Interviewer: The target is an RGS domain-containing protein from Cyprinoidei: MLTPSSAAQEDKPAHHRKLVKWKFHGIATFHTFLKSEFSDENIEFWLVCEDFKKIRSSSRLSSRAKKIFEIYIQSEAPKEINIDHITRELIKKNVQAPTKVCFDEAQRIVFGLMERDSYPRFLHSDMFRSLLESVSQRIKV

The starting minibinder is: MTEEQLEALKEFVEAMENAKDVDKELYEEVKEAYKELKENGSLQRFAFVAMLHEPIFENLPKDVKEELLKFIKVLL

The two are predicted to dock like this:
């Protein structure tokens, strides 16, 4: 029952949970950066798609697909991601009878947007520099 | 990552491999992260730096920590 706040899962043995967590901490830091720039819709969408693929119940899959569409995909959604009209219309059709792959193309699109734009900005940010300096101070002491 | 940065990271990973007092599971974690950094760029770089926040890295032998500090300085 040792669940961290968001996407963590309990697994045994405990050492394997530590290995998985390092990637999660990196994503969480990047998410904080994007939130500070009011541009976190892409990473949020990417993360909810990862969780969506883990859903085993068809009724939960269908319910979650509808929520993802309403928050991130439909025109004028509150956290609308930047995808082309063709991809948007295909998702609109596919959420009527969703499968685990129905957001995969959009997920690839937003990952590419982040890779080309957000990641380079983060790497040159004061937040990333502060992270490096903090790690340096901790090891030095 | 630049060639200089990758070389500094490689030296850190080798210091961990050669040291007698480094937790083997921690070494394997860092080695796996290094392999991902060699093949990929931006996301893996900051995930690796964020991983170094884990308190377990404070327990590394002093000579291994000195190699880690050299890598971090090349990143700054």
């Amino acid at each position: 029952m040792l669940t961290p706040s968001s996407a963590a899962q309990e697994d045994k043995p405990a050492h394997h949970r530590k290995l998985v967590k390092w990637k999660f901490h990196g994503i969480a830091t990047f998410h904080t950066f994007l939130k500070s720039e009011f541009s976190d819709e892409n990473i949020e969408f990417w993360l909810v798609c990862e969780d969506f693929k883990k859903i085993r119940s068809s009724s939960r899959l269908s319910s979650r697909a509808k929520k993802i569409f309403e928050i991130y995909i439909q025109s004028e959604a509150p956290k609308e991601i930047n995808i082309d009209h063709i991809t948007r219309e295909l998702i609109k059709k596919n959420v009527q009878a969703p499968t685990k792959v129905c957001f995969d193309e959009a997920q690839r699109i937003v990952f590419g947007l982040m890779e080309r734009d957000s990641y380079p900005r983060f790497l040159h940010s004061d937040m990333f520099r502060s992270l490096l300096e903090s790690v340096s101070q901790r090891i030095k002491v | 990552m630049t060639e200089e940065q990758l070389e500094a990271l490689k030296e850190f990973v080798e210091a961990m491999e050669n040291a007698k007092d480094v937790d083997k599971e921690l070494y394997e974690e860092v080695k796996e992260a290094y392999k991902e950094l060699k093949e990929n760029g931006s996301l893996q770089r900051f995930a690796f730096v964020a991983m170094l926040h884990e308190p377990i890295f404070e327990n590394l032998p002093k000579d291994v920590k000195e190699e880690l500090l050299k890598f971090i300085k090349v990143l700054l």

Designer: All structures here are computed, and each binding verdict comes from assessing those modelled interfaces rather than from measurement.

Interviewer: The first step is Glu36Tyr/Ser42Ala. The binder's Glu36 touches the target's Trp22 and forms a salt bridge with Lys23, while Ser42 meets its Tyr119. Is predicted binding stronger or weaker?

Designer: Weaker. The variant has no reliable placement on the target, so its contacts are unknown, and neither swap can be singled out.

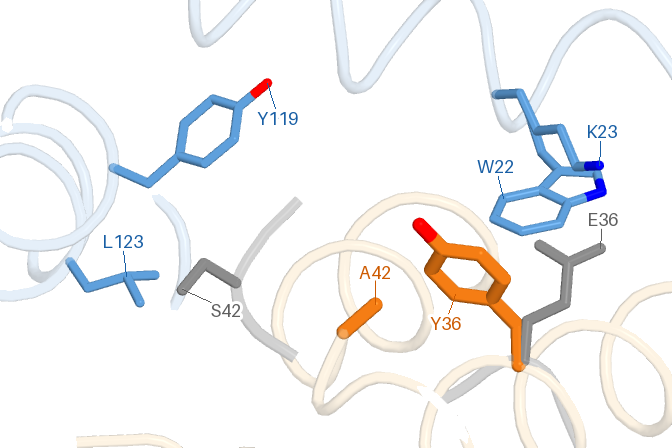
Ser42Ala/Glu36Tyr overlaid on the earlier pose near target Trp22, Lys23 and Tyr119, with old side chains gray, new ones orange and target residues blue. Only one of the repeated predictions is pictured each time, with dashes for its possible hydrogen bonds; the discussion ignores those that don't recur across predictions.

Interviewer: Take Val49Met/Met51Gln/Glu58Ala/Leu68Asp. On the target, Val49 touches Phe128, Leu131 and Leu132, Met51 touches Trp22, Glu58 pairs with Arg138, and Leu68 meets Ile139. Is this a predicted improvement?

Designer: No, a step backward, with an uncertain pose. Removing a salt bridge and making two hydrophobic contacts polar could each contribute.

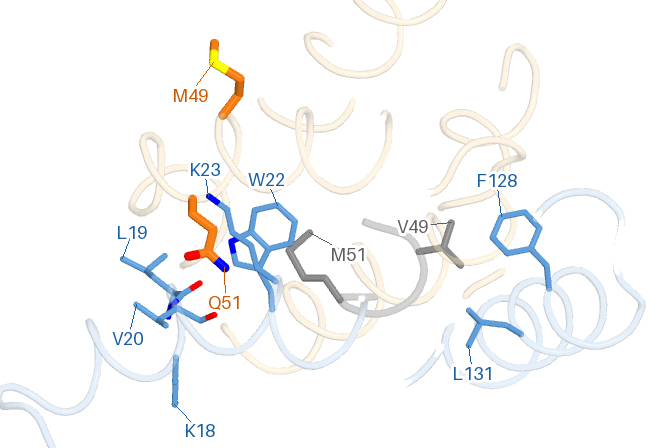
Val49Met/Met51Gln overlaid on the earlier pose near target Trp22, Phe128 and Leu131.

Interviewer: In Met51Tyr/Leu52Tyr, the old residues rest on the target's Trp22 and Val135, respectively. Would it bind more weakly or more strongly in the model?

Designer: More weakly, most likely. No clear pose emerges. Two bulky rings may be hard to fit here.

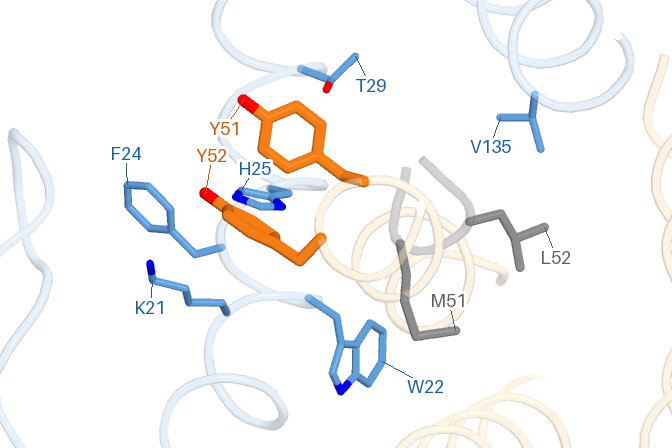
Met51Tyr/Leu52Tyr overlaid on the earlier pose near target Trp22 and Val135.

Interviewer: Glu36Asp/Phe46Ala shortens the partner of the target's Trp22 and Lys23, and removes a ring touching its Gly26, Ile27, Phe30, Tyr119, Phe122 and Phe128. Is the binder expected to stick better?

Designer: No, predicted binding stays roughly where it was. Asp36 and Ala46 only graze the target. The binder's Arg45 gains contact with target Tyr119, and His53 a hydrogen bond to target Ser134, which may compensate, though the contacts don't fully explain this tolerance. The starting design stays.

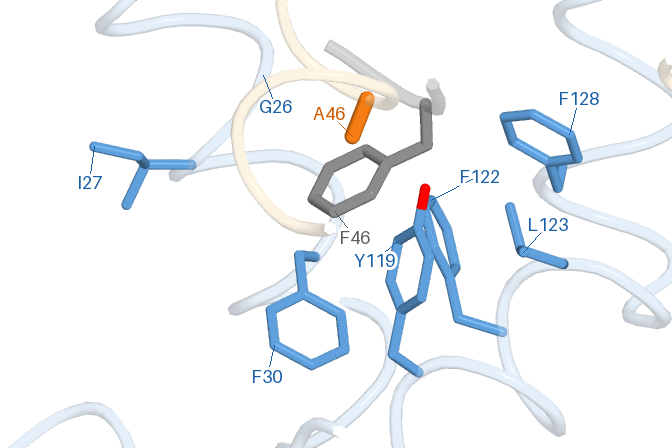
Phe46Ala beside target Gly26, Ile27, Phe30, Tyr119 and Phe122.

Interviewer: Next is Ala33Leu/Glu58Ile/Lys65Asn/Leu76Phe. On the target, Ala33 touches Trp22, Glu58 pairs with Arg138, Lys65 brushes Ile139 and Val141, and Leu76 meets Arg129 and Leu132. Stronger or weaker in prediction?

Designer: Weaker, without a dependable pose. The lost charge pair or the added bulk might be responsible.

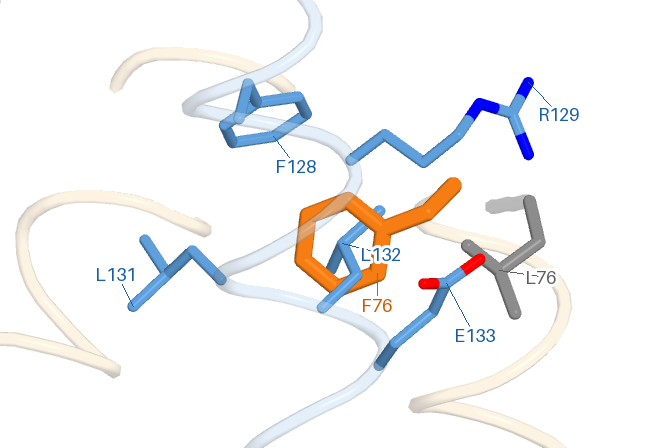
Leu76Phe overlaid on the earlier pose near target Arg129 and Leu132.

Interviewer: Consider Glu25Tyr/Glu29Val/Phe48Val/Leu69Tyr. Glu25 touches the target's His15, Glu29 its Leu19 and Trp22, and Leu69 its Ser136, Ile139 and Lys140. Phe48 grazes Trp22. Does the model see an improvement?

Designer: No, a setback, and it cannot place the binder with confidence. The cause could lie with any of the four swaps.

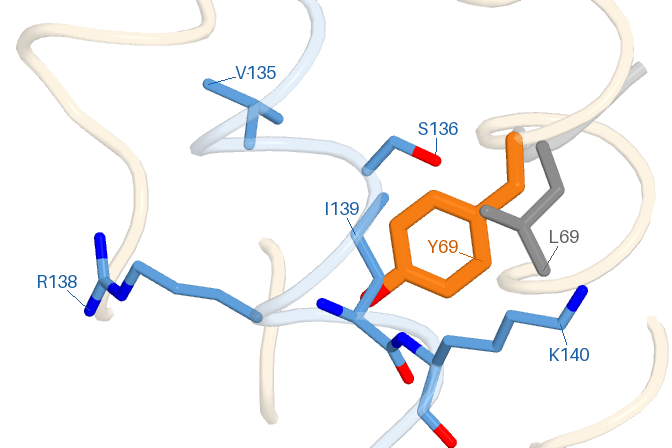
Leu69Tyr overlaid on the earlier pose near target Ser136, Ile139 and Lys140.

Interviewer: Leu69Val/Lys73Glu changes that same leucine and a lysine with no lasting target contact. Would modelled binding weaken or strengthen?

Designer: Weaken, most likely, with the pose unresolved. Valine may fill leucine's space poorly, and it is less suited to a helix, but the charge reversal could matter too.

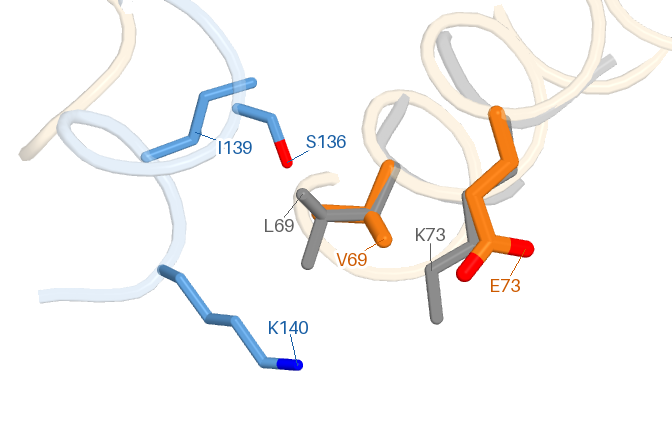
Leu69Val/Lys73Glu overlaid on the earlier pose near target Ser136, Ile139 and Lys140.

Interviewer: In Phe48Tyr/Leu75Ala, the phenylalanine skims the target's Trp22 and the leucine lies against its Leu132. Does that help predicted binding?

Designer: No, it makes it worse, and no convincing pose appears. Alanine offers less hydrophobic surface, and tyrosine's hydroxyl might lack a partner.

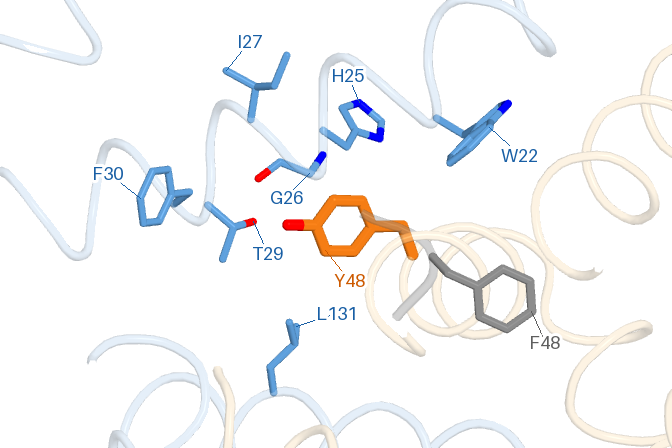
Phe48Tyr overlaid on the earlier pose near target Trp22, His25 and Thr29.

Interviewer: Now Ser42Thr/Met51Leu/His53Gln/Leu76Ala. On the target, Ser42 touches Tyr119, Met51 Trp22, and Leu76 Arg129 and Leu132. His53 touches Leu131 and Val135 and hydrogen-bonds to Arg138. Is the prediction stronger or weaker?

Designer: Stronger, and the binder shifts position. Thr42 hydrogen-bonds to the target's Glu115, and Gln53 to its Thr29 while still touching Leu131. Leu51 stays on Trp22, and Ala76 makes only glancing contact. The binder's Leu26, Phe57 and Lys62 reach target Trp22, Val135 and Ile139, respectively, although Glu36 loses its salt bridge. The new hydrogen bonds and packing plausibly work together. This becomes the best design so far.

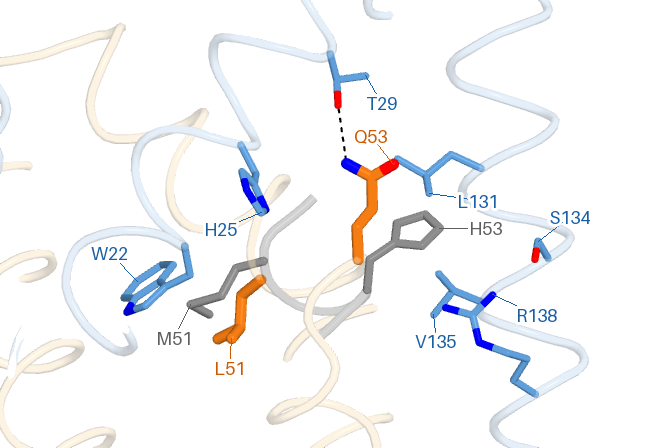
His53Gln/Met51Leu beside target Trp22, Thr29, Leu131 and Arg138.

Interviewer: From there, take Leu43Ala/Leu75Glu. Leu43 sits against the target's Trp46 and Phe111, and Leu75 brushes its Leu123. Is an improvement expected?

Designer: No, a large step backward, with no trustworthy pose. Alanine probably leaves a gap beside two aromatic rings, while glutamate brings charge near a hydrophobic residue.

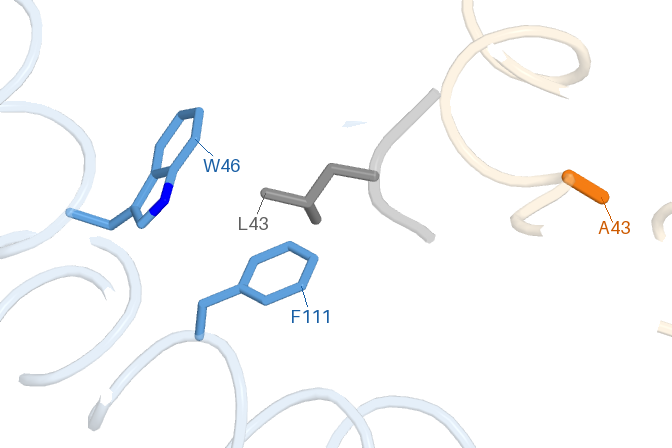
Leu43Ala overlaid on the earlier pose near target Trp46 and Phe111.

Interviewer: Leu51Met/Gln53His restores two starting residues. Leu51 touches the target's Trp22, and Gln53 its Thr29 and Leu131. Would predicted binding be weaker or stronger?

Designer: Weaker, most likely, and the pose becomes doubtful. That suggests at least one of Leu51 and Gln53 supports the shifted arrangement.

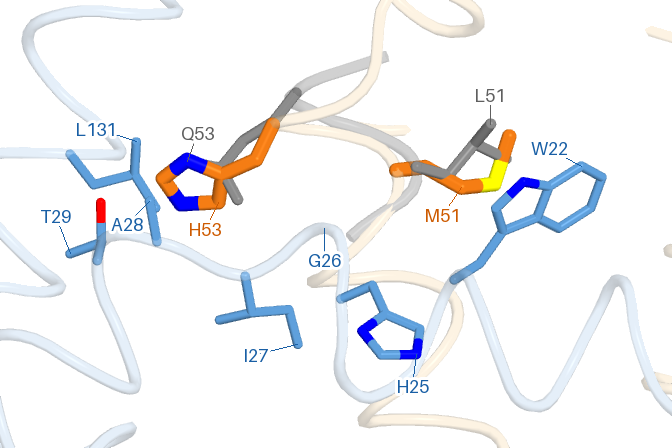
Gln53His/Leu51Met beside target Trp22, Thr29 and Leu131.

Interviewer: In Glu54Lys/Leu69Pro, the glutamate touches the target's Trp22 and hydrogen-bonds to its His25. The leucine covers its Val135, Ser136 and Ile139. Does the modelled binder stick better?

Designer: No, much worse, with no settled placement. Proline probably disrupts the binder's helix, and lysine may be repelled by this basic stretch of the target.

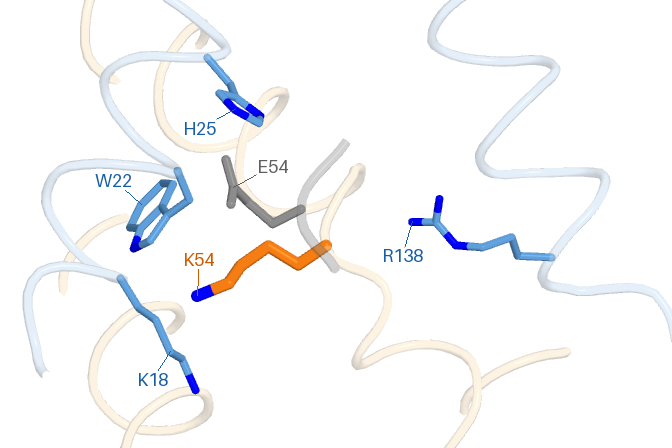
Glu54Lys beside target Lys18, Trp22 and His25.

Interviewer: Next comes Asn40Glu/Val49Ile/Ala50Gly/Ile56Asp. Val49 touches the target's Phe128, and Ala50 grazes its Lys23 and Gly26. Asn40 and Ile56 have no persistent partners. Stronger or weaker, as computed?

Designer: Far stronger. Asp56 forms a salt bridge with the target's Lys18, which the binder's Glu25 and Glu29 now touch too. Ile49 stays on Phe128, Gly50 lightly meets target Trp22, His25 and Gly26, and Glu40 makes no lasting contact. Acidic groups around Lys18 are a plausible explanation, though no swap is isolated. All four carry forward.

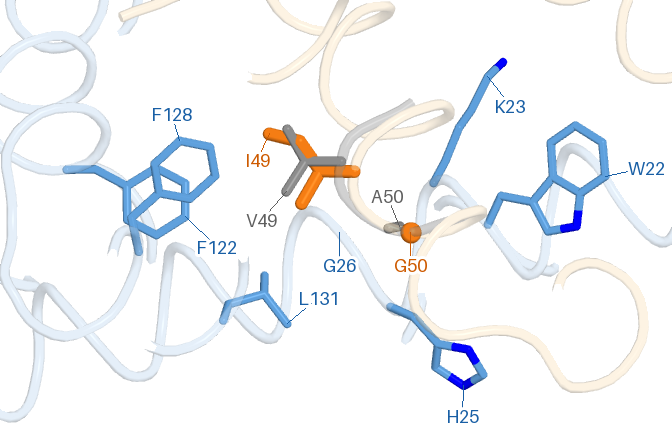
Val49Ile/Ala50Gly beside target Trp22, Gly26 and Phe128.

Interviewer: Leu26Val/Lys65Gln changes residues resting on the target's Trp22 and Ile139, respectively. Is it predicted to improve on the best design so far?

Designer: Yes, an improvement, and both stay. Val26 touches Lys18 as well as Trp22, and Gln65 keeps Ile139. The binder's Gln53, Glu54 and Asp56 add packing against target His25, Lys21 and Lys18, respectively. The smaller valine may allow a closer fit, and shedding a positive charge may also help.

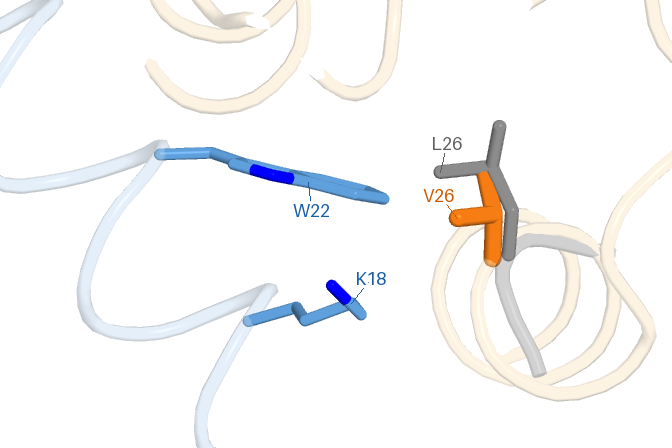
Leu26Val beside target Lys18 and Trp22.

Interviewer: Consider Ala47Leu/Asp56Glu/Lys62Met/Lys73Ala. On the target, Ala47 touches Lys23, and Asp56 pairs with Lys18 and hydrogen-bonds to Trp22. Lys62 hydrogen-bonds to Ile139's backbone, and Lys73 grazes Leu132. Would the model bind more weakly or more strongly?

Designer: More weakly, most likely. Glu56 pairs with the target's Lys18 and Lys21, Leu47 adds its Leu19, and Ala73 still grazes Leu132. But the hydrogen bonds to Trp22 and Ile139 disappear, as do Ala33's contact with Leu19 and the salt bridge Glu36 had regained. Those losses may outweigh the gains.

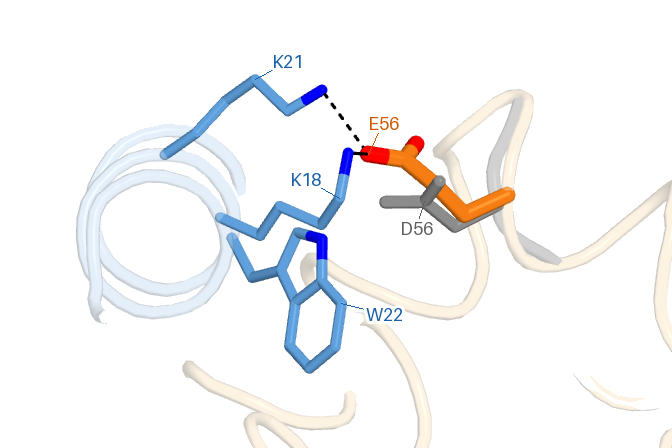
Asp56Glu beside target Lys18, Lys21 and Trp22.

Interviewer: In Glu32Ala/Gly41Pro, the glutamate touches the target's His16 and Leu19, and the glycine has no steady partner. Is the binder expected to stick better?

Designer: Yes, predicted binding improves, and both carry forward. Ala32 keeps only His16, Pro41 stays clear of the target, and Thr42 gains target Phe111, while Glu36 loses its salt bridge. The contacts explain little. Proline may stabilize the start of its helix, and alanine is a good helix former.

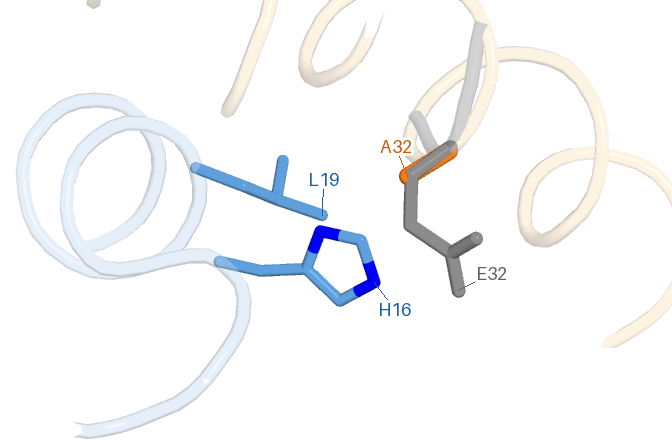
Glu32Ala beside target His16 and Leu19.

Interviewer: Take Ala33Ser/Glu36Asp/Leu52Asp/Glu58Val. Ala33 touches the target's Leu19, Leu52 its Val135, and Glu58 pairs with its Arg138. Glu36 has no steady partner. Stronger or weaker in prediction?

Designer: Far weaker, with no credible pose. A charge against Val135 and the lost salt bridge are plausible causes. Asp36 is less suspect, having been tolerated in an earlier variant.

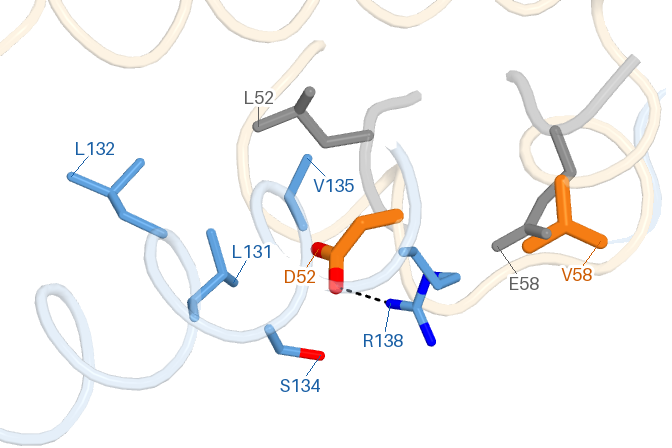
Leu52Asp/Glu58Val overlaid on the earlier pose near target Val135 and Arg138.

Interviewer: Which design is best overall?

Designer: The one reached with Glu32Ala/Gly41Pro. It has a confidently modelled interface and is predicted to bind far better than the start: MTEEQLEALKEFVEAMENAKDVDKEVYEEVKAAYKELKEEPTLQRFAFIGLLQEPDFENLPKDVQEELLKFIKVLA

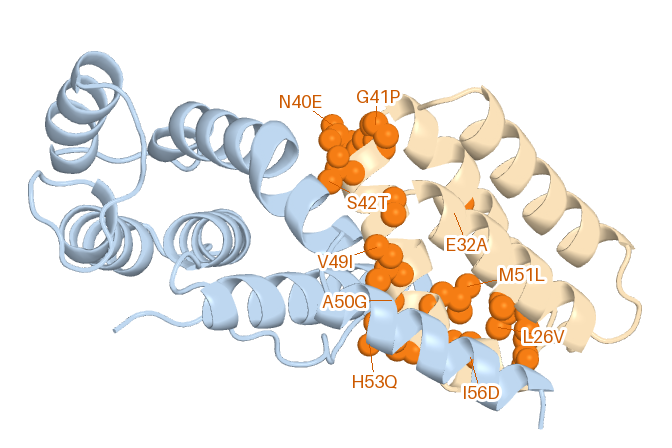
The whole final complex, with the target pale blue, the binder pale orange and side chains that differ from the start as orange spheres.

Interviewer: What does this target want from a binder?

Designer: The predictions favor hydrophobic packing with well-placed polar partners. The binder's Val26, Val30 and Leu51 surround target Trp22. Leu43 meets target Trp46 and Phe111, while Ile49, Leu52, Phe57, Leu69 and Ile72 cover the surface from target Phe128 to Ile139. Phe46 packs broadly, though an early variant tolerates its loss.

They also favor acidic Asp56 and Glu58 opposite target Lys18 and Arg138. Hydrogen bonds run from binder Glu29 to target His16, Thr42 to Glu115, Gln53 to Thr29, Glu54 to His25, and Lys62 to Ile139's backbone.

They disfavor shrinking Leu43, putting tyrosine or aspartate at 52, removing Glu58's charge, and replacing Leu69, especially with a mid-helix proline. Every step combines swaps, so each of these preferences remains an inference.